# A nanobody interface on a DUF2188 domain-containing protein

The target is a DUF2188 domain-containing protein from Pseudomonadaceae, and the binder is a nanobody; residues are numbered sequentially along each chain.

Target sequence: MDKYHVNPTPMGWELTDQQSQETVLRTLTKDEMFTGLDSLMEGKTASVEVYDRHGTLEEERPYPGSSHPVSTR

Starting nanobody: QVQLQESGGGLVQPGGSLRLSCAASGLISIYNIMSWYRQAPGKERELVATTVSTTDYTQYADSVKGRFTISRDNAKNTVSLQMNSLKPEDTAVYYCNLKEILGSTAGNYWGQGTQVTVSS

Folding the sequences together gives this model.
């Protein structure tokens, strides 16, 4: 299972692949981060851990997600 | 509006190589994700390779890792897919996709596809 972190940064937000430590996506806003994340995780089995500005785990997002009928595209 | 034009498809023998290219034109957000998808007859479309405009991140389907390489020229808004060691199972229509990630007006654009046929 692929694991990713979303962290705030001074200039916005970053998504990081935890196996390779590569930065996958940088955005200015959290909303843009989740839009890009949903696009990047399409068809993947992964866990995305989202951190707040204190470095505390705020939420975990599983993919495939349970949230929407995205499969009705 | 964004327009995508694929090129480079064709007929090739097993073990051969092809290079696909996708040129994006129009008003394109600098925050975008470009991908190659493919669809074989009777199968669902599948992700082949992805690149992110701002980080140089790439990802690949397991079935193509080590054989295909995605590359991007941001100055030309062009993405390429170098396909080496081609196999009959790579036969499909290959589609270029561009997803913008800015705001509620972010676009999702598809090319018309280019046929790749790998035949013994």
């Amino acid at each position: 299972m692929d694991k990713y972190h979303v962290n705030p940064t001074p200039m916005g937000w970053e998504l990081t692949d935890q196996q390779s430590q590569e930065t996958v996506l940088r955005t200015l806003t959290k909303d843009e981060m989740f839009t890009g994340l949903d696009s990047l995780m399409e068809g993947k089995t992964a866990s995305v851990e989202v951190y707040d500005r204190h470095g505390t785990l705020e939420e975990e997002r599983p993919y495939p997600g349970s949230s929407h009928p995205v499969s009705t595209r | 509006q964004v327009q995508l034009q694929e090129s480079g498809g064709g007929l090739v023998q097993p073990g051969g190589s092809l290079r696909l290219s996708c040129a994006a034109s129009g008003l394109i957000s600098i925050y975008n994700i470009m991908s190659w998808y493919r669809q074989a007859p009777g199968k669902e479309r599948e992700l082949v390779a992805t690149t992110v405009s701002t980080t140089d991140y790439t990802q690949y389907a397991d079935s193509v890792k080590g054989r295909f390489t995605i590359s991007r020229d941001n100055a030309k808004n062009t993405v390429s897919l170098q396909m080496n060691s081609l196999k009959p199972e790579d036969t499909a229509v290959y589609y270029c996709n561009l997803k913008e990630i800015l705001g509620s007006t972010a676009g999702n654009y598809w090319g018309q596809g280019t046929q790749v046929t790998v035949s013994s």

Every structure and every effect described here is computed from a predicted model of the complex; none has been measured.

## CDR2 facing Val24 and Leu40

The first mutant carries the replacement glutamine 59 to glutamate. In the starting design, the side chain of Gln59, in CDR2, hydrogen-bonds to the backbone of the target's Leu40. For this replacement, predicted binding to the target is lower. The model no longer places the binder reliably, so no new contacts can be read. The likely difficulty is the negative charge that glutamate puts where a neutral amide had fitted. The starting design stays the best so far.

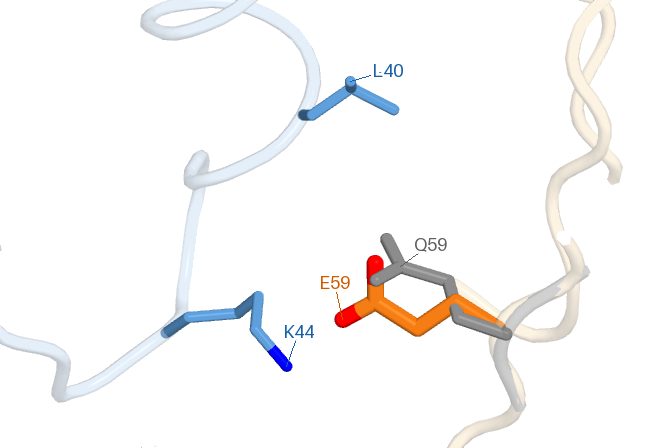
Close-up of glutamine 59 to glutamate, laid onto the earlier design's pose, with the old side chain in gray, the new one in orange and the target's Leu40 and Lys44 in blue. Each close-up shows one of several predicted models, with close polar atoms joined by dashes; only those that persist from model to model count as bonds in the text.

The next mutant combines threonine 55 to leucine with glutamine 59 to glutamate. Thr55 packs against the target's Thr23, Val24, Leu25 and Arg26, and its side chain hydrogen-bonds to the backbone of Val24; Gln59 again holds the backbone of Leu40. With both replacements made, binding is predicted to be poorer, and again no dependable placement emerges. Leucine cannot replace the hydrogen bond of threonine, but the pair does not show how much of the decline belongs to it. Neither replacement is kept.

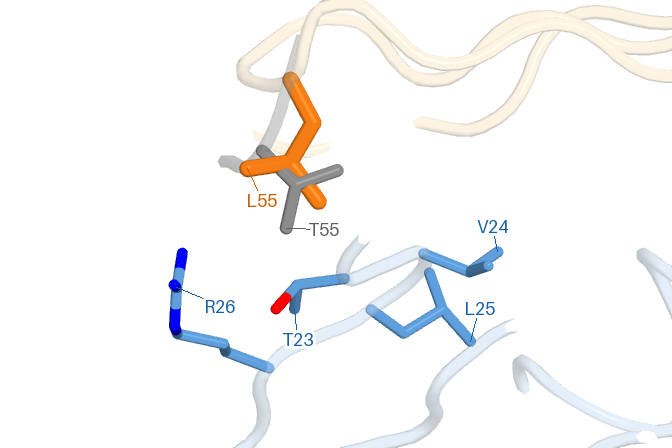
Close-up of threonine 55 to leucine, with the target's Thr23, Val24, Leu25 and Arg26.

A third mutant joins tyrosine 57 to asparagine, in CDR2, with glycine 103 to alanine, in CDR3. Tyr57 packs on the target's Glu22 and Val24, while Gly103 only comes near Glu32. The predicted affinity shows a decline from the best design so far, which remains unchanged. The new contacts cannot be trusted. Asparagine lacks the aromatic ring of tyrosine, a plausible cause, though the alanine is not tested separately.

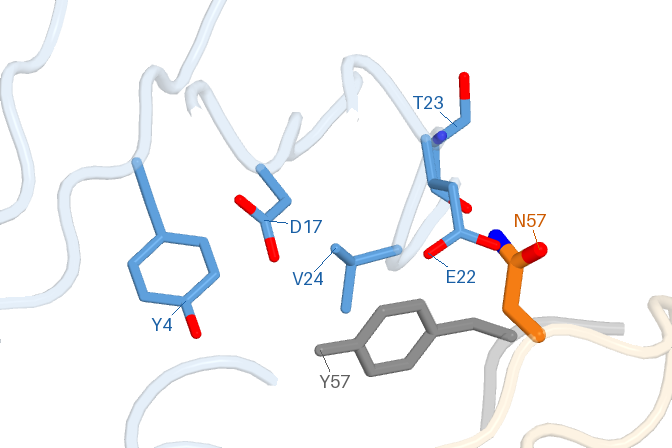
Close-up of tyrosine 57 to asparagine, laid onto the earlier design's pose, with the target's Tyr4, Asp17, Glu22, Thr23 and Val24.

## CDR1 and the tip of CDR2

Attention moves to CDR1 with tyrosine 31 to threonine. Tyr31 makes only a loose approach to the target's Leu28. The predicted effect of this replacement is strongly favorable for binding, and it is carried forward. Thr31 itself lies only loosely near Leu25, Arg26, Thr27 and Glu32, but CDR2 shifts: Val52 packs on Leu25, Thr54 packs on Arg26, and the side chain of Thr55 gains a hydrogen bond to the backbone of Thr23. In exchange, the hydrogen bonds of Tyr37 to Glu42 and of Gln59 to the Leu40 backbone are lost, as is the packing of Tyr57 on Glu22. The smaller side chain may leave room for this rearrangement.

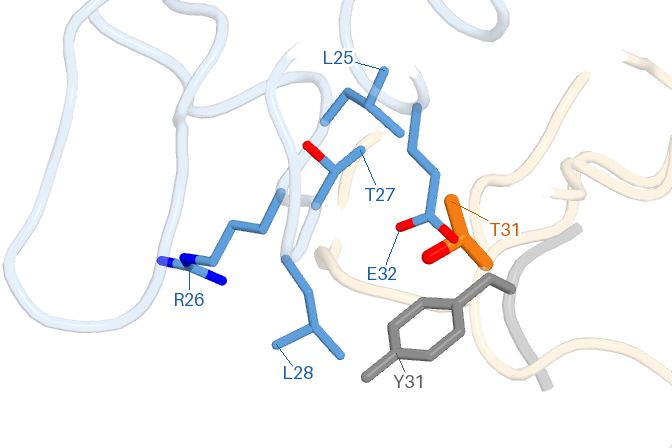
Close-up of tyrosine 31 to threonine, with the target's Leu25, Arg26, Thr27, Leu28 and Glu32.

In the new best design, Thr54 packs on the target's Arg26 and hydrogen-bonds to it twice, through its own backbone and from its side chain to the Arg26 backbone. The mutant examined here is threonine 54 to isoleucine. Its recognition of the target is predicted to be poorer than in the best design so far, so it is set aside. Ile54 merely lies near Arg26. Tyr57 gains a hydrogen bond to Asp17 and packing on Glu22, but the hydrogen bonds from Thr55 to Thr23 and from the Gly103 backbone to Thr35 disappear. Isoleucine has no hydroxyl group, which probably accounts for part of the loss.

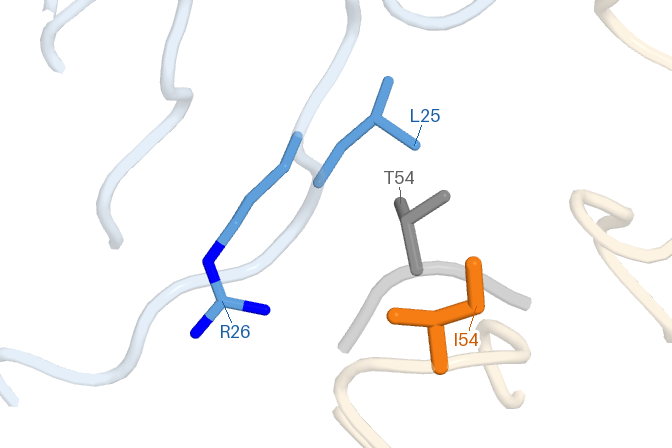
Close-up of threonine 54 to isoleucine, with the target's Leu25 and Arg26.

In CDR3, alanine 106 to threonine alters a residue that sits loosely beside the target's Thr35. For this replacement, predicted binding is steady. Thr106 keeps the same slight proximity to Thr35, in line with the unchanged result. The best design so far retains its alanine.

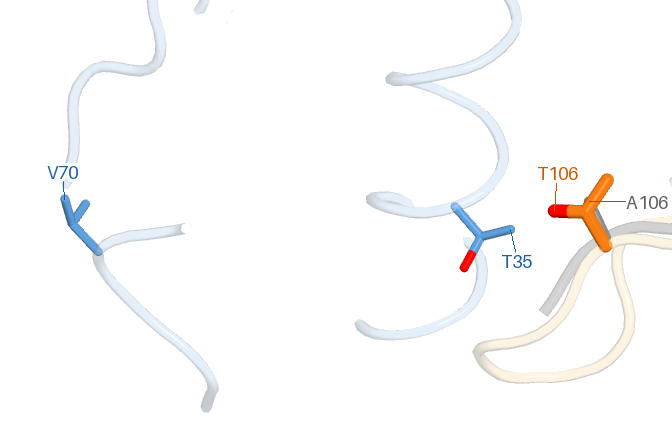
Close-up of alanine 106 to threonine, with the target's Thr35 and Val70.

The following mutant has threonine 55 to lysine. Thr55 now hydrogen-bonds through its side chain to the backbones of the target's Thr23 and Val24, and packs along Thr23, Val24, Leu25 and Arg26. If lysine takes its place, binding is likely to be much poorer, according to the prediction. No reliable placement is left to describe. A long, positively charged side chain beside the positively charged Arg26 is a probable reason. Thr55 is retained.

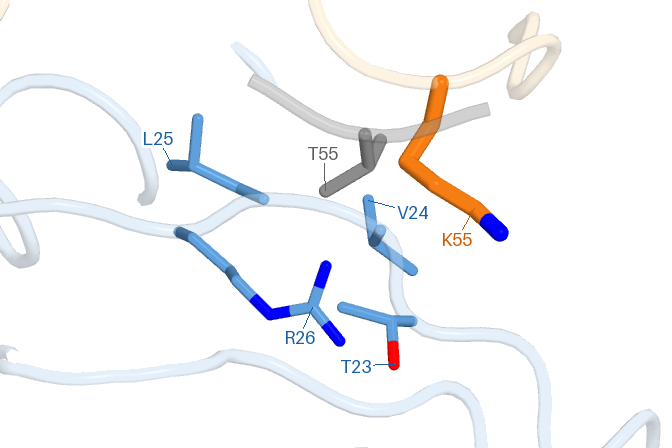
Close-up of threonine 55 to lysine, with the target's Thr23, Val24, Leu25 and Arg26.

## CDR1 and CDR3 changed together

Two loops change at once in the mutant with isoleucine 30 to arginine and alanine 106 to valine. Ile30, in CDR1, has no lasting contact with the target, and Ala106 lies loosely near Thr35. The predicted affinity improves over the best design so far, and both replacements are carried forward. Arg30 now approaches Leu28, and Val106 approaches Thr35 and Ser39, while Ser104 loses its packing on Asp31 and its backbone hydrogen bond to Thr35. These contacts do not explain the gain, nor can it be assigned to either replacement.

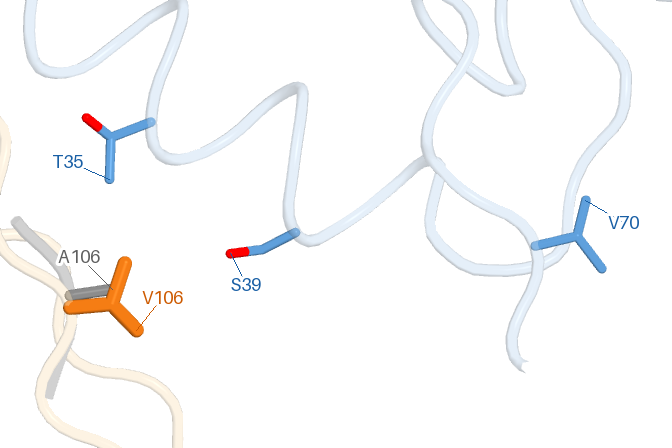
Close-up of alanine 106 to valine, with the target's Thr35, Ser39 and Val70.

The next mutant pairs arginine 30 to phenylalanine with glycine 103 to tyrosine. Arg30 is only close to the target's Leu28, whereas the backbone of Gly103 hydrogen-bonds to Thr35. The predicted effect is strongly unfavorable for binding, and the pair is dropped. Phe30 loses the approach to Leu28, yet Tyr103 preserves the backbone hydrogen bond. So small a change in contacts does not account for so large a decline.

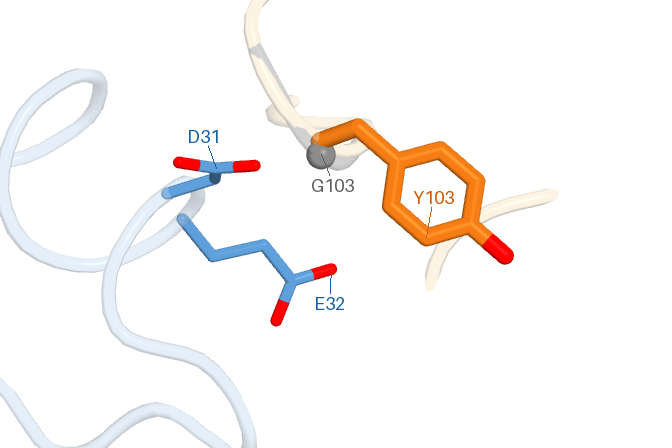
Close-up of glycine 103 to tyrosine, with the target's Asp31 and Glu32.

Isoleucine 33 to alanine, in CDR1, is then combined with threonine 54 to leucine. Ile33 packs on the target's Leu40; Thr54 packs on Arg26 and hydrogen-bonds to it through both backbone and side chain. Recognition of the target is predicted to be far poorer in this mutant, and the best design so far stands. Ala33 only grazes Leu40, Leu54 keeps just its backbone hydrogen bond, and Thr55 loses its bond to Thr23. Less hydrophobic surface at position 33 may contribute, but the two replacements are not separated.

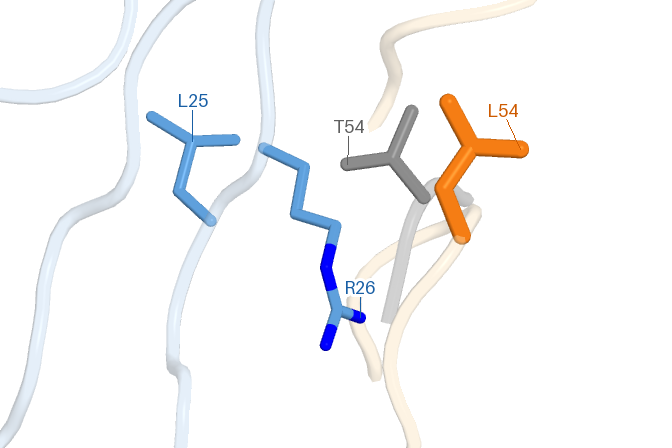
Close-up of threonine 54 to leucine, with the target's Leu25 and Arg26.

Position 31 returns with threonine 31 to lysine. Thr31 lies loosely among the target's Leu25, Arg26, Thr27 and Glu32. For this replacement, predicted binding is far lower, even though Lys31 forms a salt bridge with Glu32. Tyr57 also gains a hydrogen bond to Asp17 and packing on Asp17 and Glu22. Against this, Val52 loses Leu25, and Thr54 loses both hydrogen bonds to Arg26. The new charge pair probably does not repay those losses. Thr31 stays.

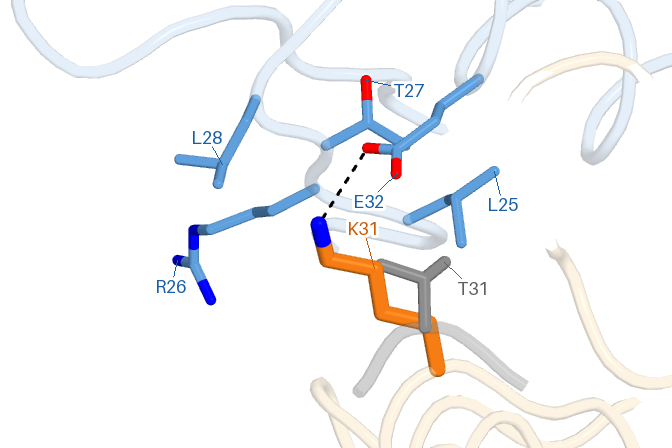
Close-up of threonine 31 to lysine, with the target's Leu25, Arg26, Thr27, Leu28 and Glu32.

## The hydrophobic contacts of CDR1, CDR2 and CDR3

Isoleucine 33 to asparagine and tyrosine 57 to serine are made together. Ile33 packs on the target's Leu40, and Tyr57 packs on Val24. If both are replaced, binding is predicted to be much poorer, with no dependable placement of the binder. Both replacements put smaller, polar side chains where hydrophobic or aromatic ones had packed, a likely cause that cannot be divided between them. Neither is adopted.

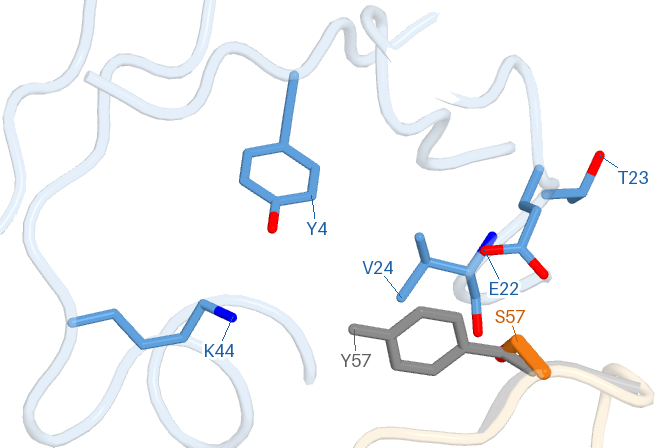
Close-up of tyrosine 57 to serine, laid onto the earlier design's pose, with the target's Tyr4, Glu22, Thr23, Val24 and Lys44.

Another pair comprises tyrosine 57 to arginine and isoleucine 101 to leucine. Tyr57 packs on the target's Val24, while Ile101, in CDR3, packs on Glu32, Thr35 and Gly36. Predicted affinity falls far below that of the best design so far, which is kept. The new contacts are again unreadable. Arginine gives up the aromatic ring, a possible contribution, but the share due to leucine is unknown.

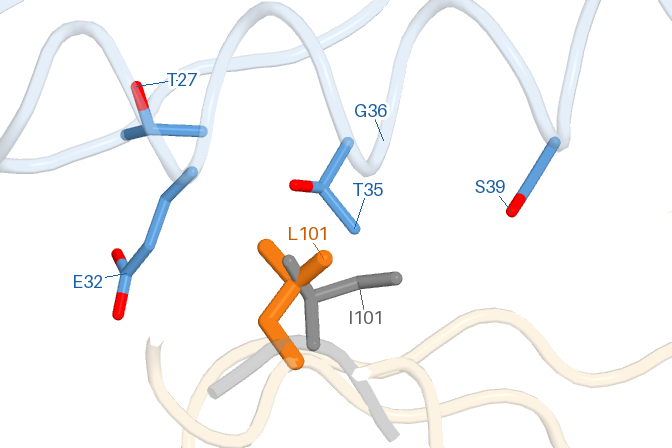
Close-up of isoleucine 101 to leucine, laid onto the earlier design's pose, with the target's Thr27, Glu32, Thr35, Gly36 and Ser39.

Tyrosine 57 to tryptophan is made alone. The tyrosine packs on the target's Val24. The predicted effect is favorable for binding, and tryptophan joins the best design so far. Trp57 packs on Glu22 as well as Val24, and its larger aromatic surface is the probable reason.

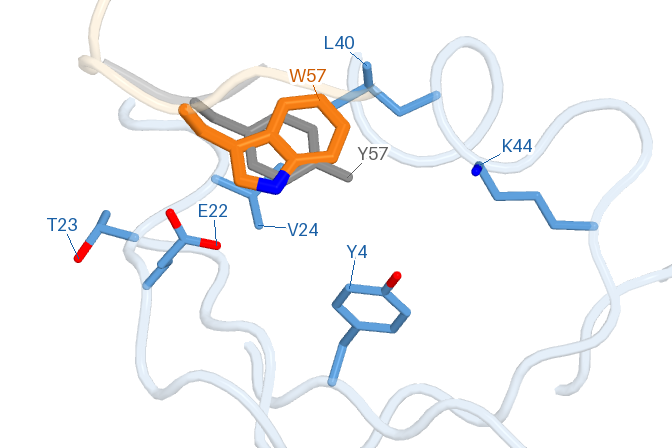
Close-up of tyrosine 57 to tryptophan, with the target's Tyr4, Glu22, Thr23, Val24, Leu40 and Lys44.

## CDR3 at Gly103, with CDR1 and CDR2

The next mutant combines isoleucine 33 to methionine with glycine 103 to histidine. Ile33 packs on the target's Leu40, and the Gly103 backbone hydrogen-bonds to Thr35. Recognition is predicted to be poorer than in the best design so far, and the pair is not kept. Yet contacts increase: Met33 packs on Gly36, Ser39 and Leu40, while His103 packs on and hydrogen-bonds to Asp31, adds a backbone-to-backbone hydrogen bond with Glu32, and keeps the one to Thr35. The contacts therefore leave the decline unexplained.

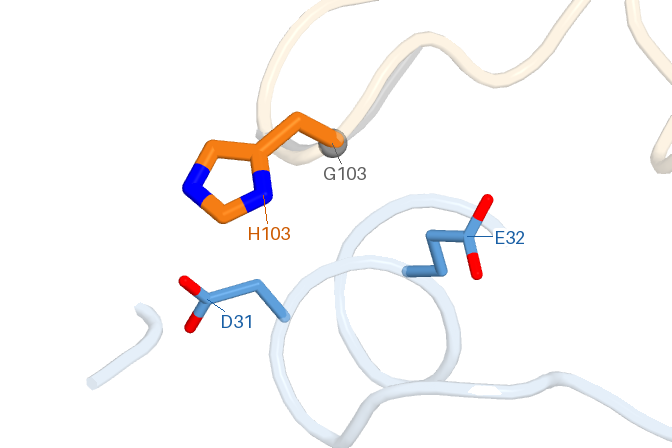
Close-up of glycine 103 to histidine, with the target's Asp31 and Glu32.

Threonine 54 to lysine is joined to glycine 103 to proline. The side chain of Thr54 hydrogen-bonds to the backbone of the target's Arg26 and packs on that residue; the Gly103 backbone bonds to Thr35. For this pair, predicted binding is lower, and the best design so far is unchanged. Lys54 has only a backbone hydrogen bond to Arg26, and Pro103 packs on Glu32 but loses Thr35. Thr55 also loses its bond to Thr23 and its packing on Arg26. Lysine's positive charge near Arg26 may be unhelpful, though the proline could matter equally.

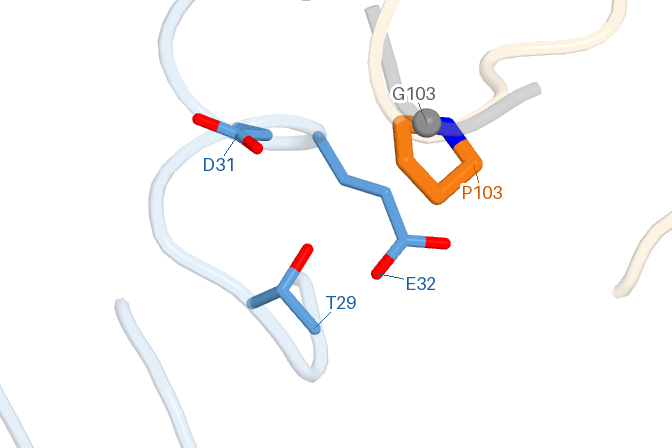
Close-up of glycine 103 to proline, with the target's Thr29, Asp31 and Glu32.

Finally, threonine 55 to tyrosine accompanies tryptophan 57 to tyrosine. Thr55 hydrogen-bonds to the backbones of the target's Thr23 and Val24 and packs from Thr23 to Arg26; Trp57 packs on Glu22 and Val24. With both replaced, binding is predicted to be much poorer, and neither is retained. Tyr55 still packs on Thr23, Leu25 and Arg26 but loses both hydrogen bonds. Tyr57 hydrogen-bonds to Tyr4 and Asp17 and packs on Asp17, Glu22 and Val24. Ile33 gains packing on Ser39, and Lys99 packs there too and forms a salt bridge with Glu42, whereas Thr54 loses its side-chain contacts with Arg26. The bulk of tyrosine at position 55 may disturb the fit, but the pair does not isolate it.

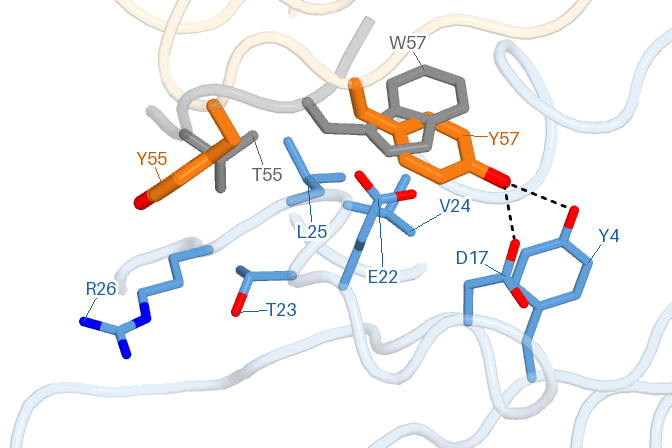
Close-up of threonine 55 to tyrosine and tryptophan 57 to tyrosine, with the target's Tyr4, Asp17, Glu22, Thr23, Val24, Leu25 and Arg26.

The best design overall is thus the one completed by Trp57. It differs from the start by Arg30, Thr31, Trp57 and Val106, and its predicted binding is far better.

Final nanobody: QVQLQESGGGLVQPGGSLRLSCAASGLISRTNIMSWYRQAPGKERELVATTVSTTDWTQYADSVKGRFTISRDNAKNTVSLQMNSLKPEDTAVYYCNLKEILGSTVGNYWGQGTQVTVSS

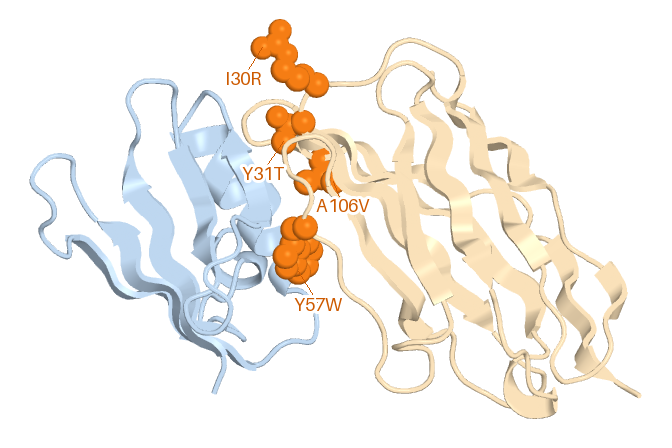
The whole final complex, with the target in pale blue, the binder in pale orange and the side chains that differ from the start as orange spheres.

## What this target wants from a binder

The predictions favor a CDR2 that combines small polar side chains with one large aromatic. Threonine suits positions 54 and 55, where its side chain hydrogen-bonds to the target's backbone at Arg26 and at Thr23 and Val24. Isoleucine at 54 and lysine at 55 are each unfavorable alone; the other replacements there fail only in combination. Position 57 favors an aromatic side chain against Val24, with tryptophan preferred to tyrosine. At position 59, neutral glutamine is favored over glutamate; in the final model it hydrogen-bonds to the target's Lys44.

In CDR1, a small, uncharged threonine at 31 is strongly favored over both tyrosine and lysine. Ile33 supplies hydrophobic packing on Leu40, as Val52 does from CDR2. Every replacement of Ile33 accompanies a decline, but always with a second change. Arg30 belongs to a favorable pair, so its own value is uncertain.

In CDR3, Ile101 packs on Glu32, Thr35 and Gly36, and Gly103 offers its backbone to Thr35. Keeping both is the cautious choice, since their replacements were tested only in unfavorable pairs. Position 106 appears tolerant: threonine is neutral, and valine is part of a favorable pair.

The predictions advise against added positive charge near Arg26, loss of the aromatic at 57, and trading the CDR2 contacts for a new salt bridge. They also caution against simply counting contacts, since some mutants gain them and are still predicted to bind less well.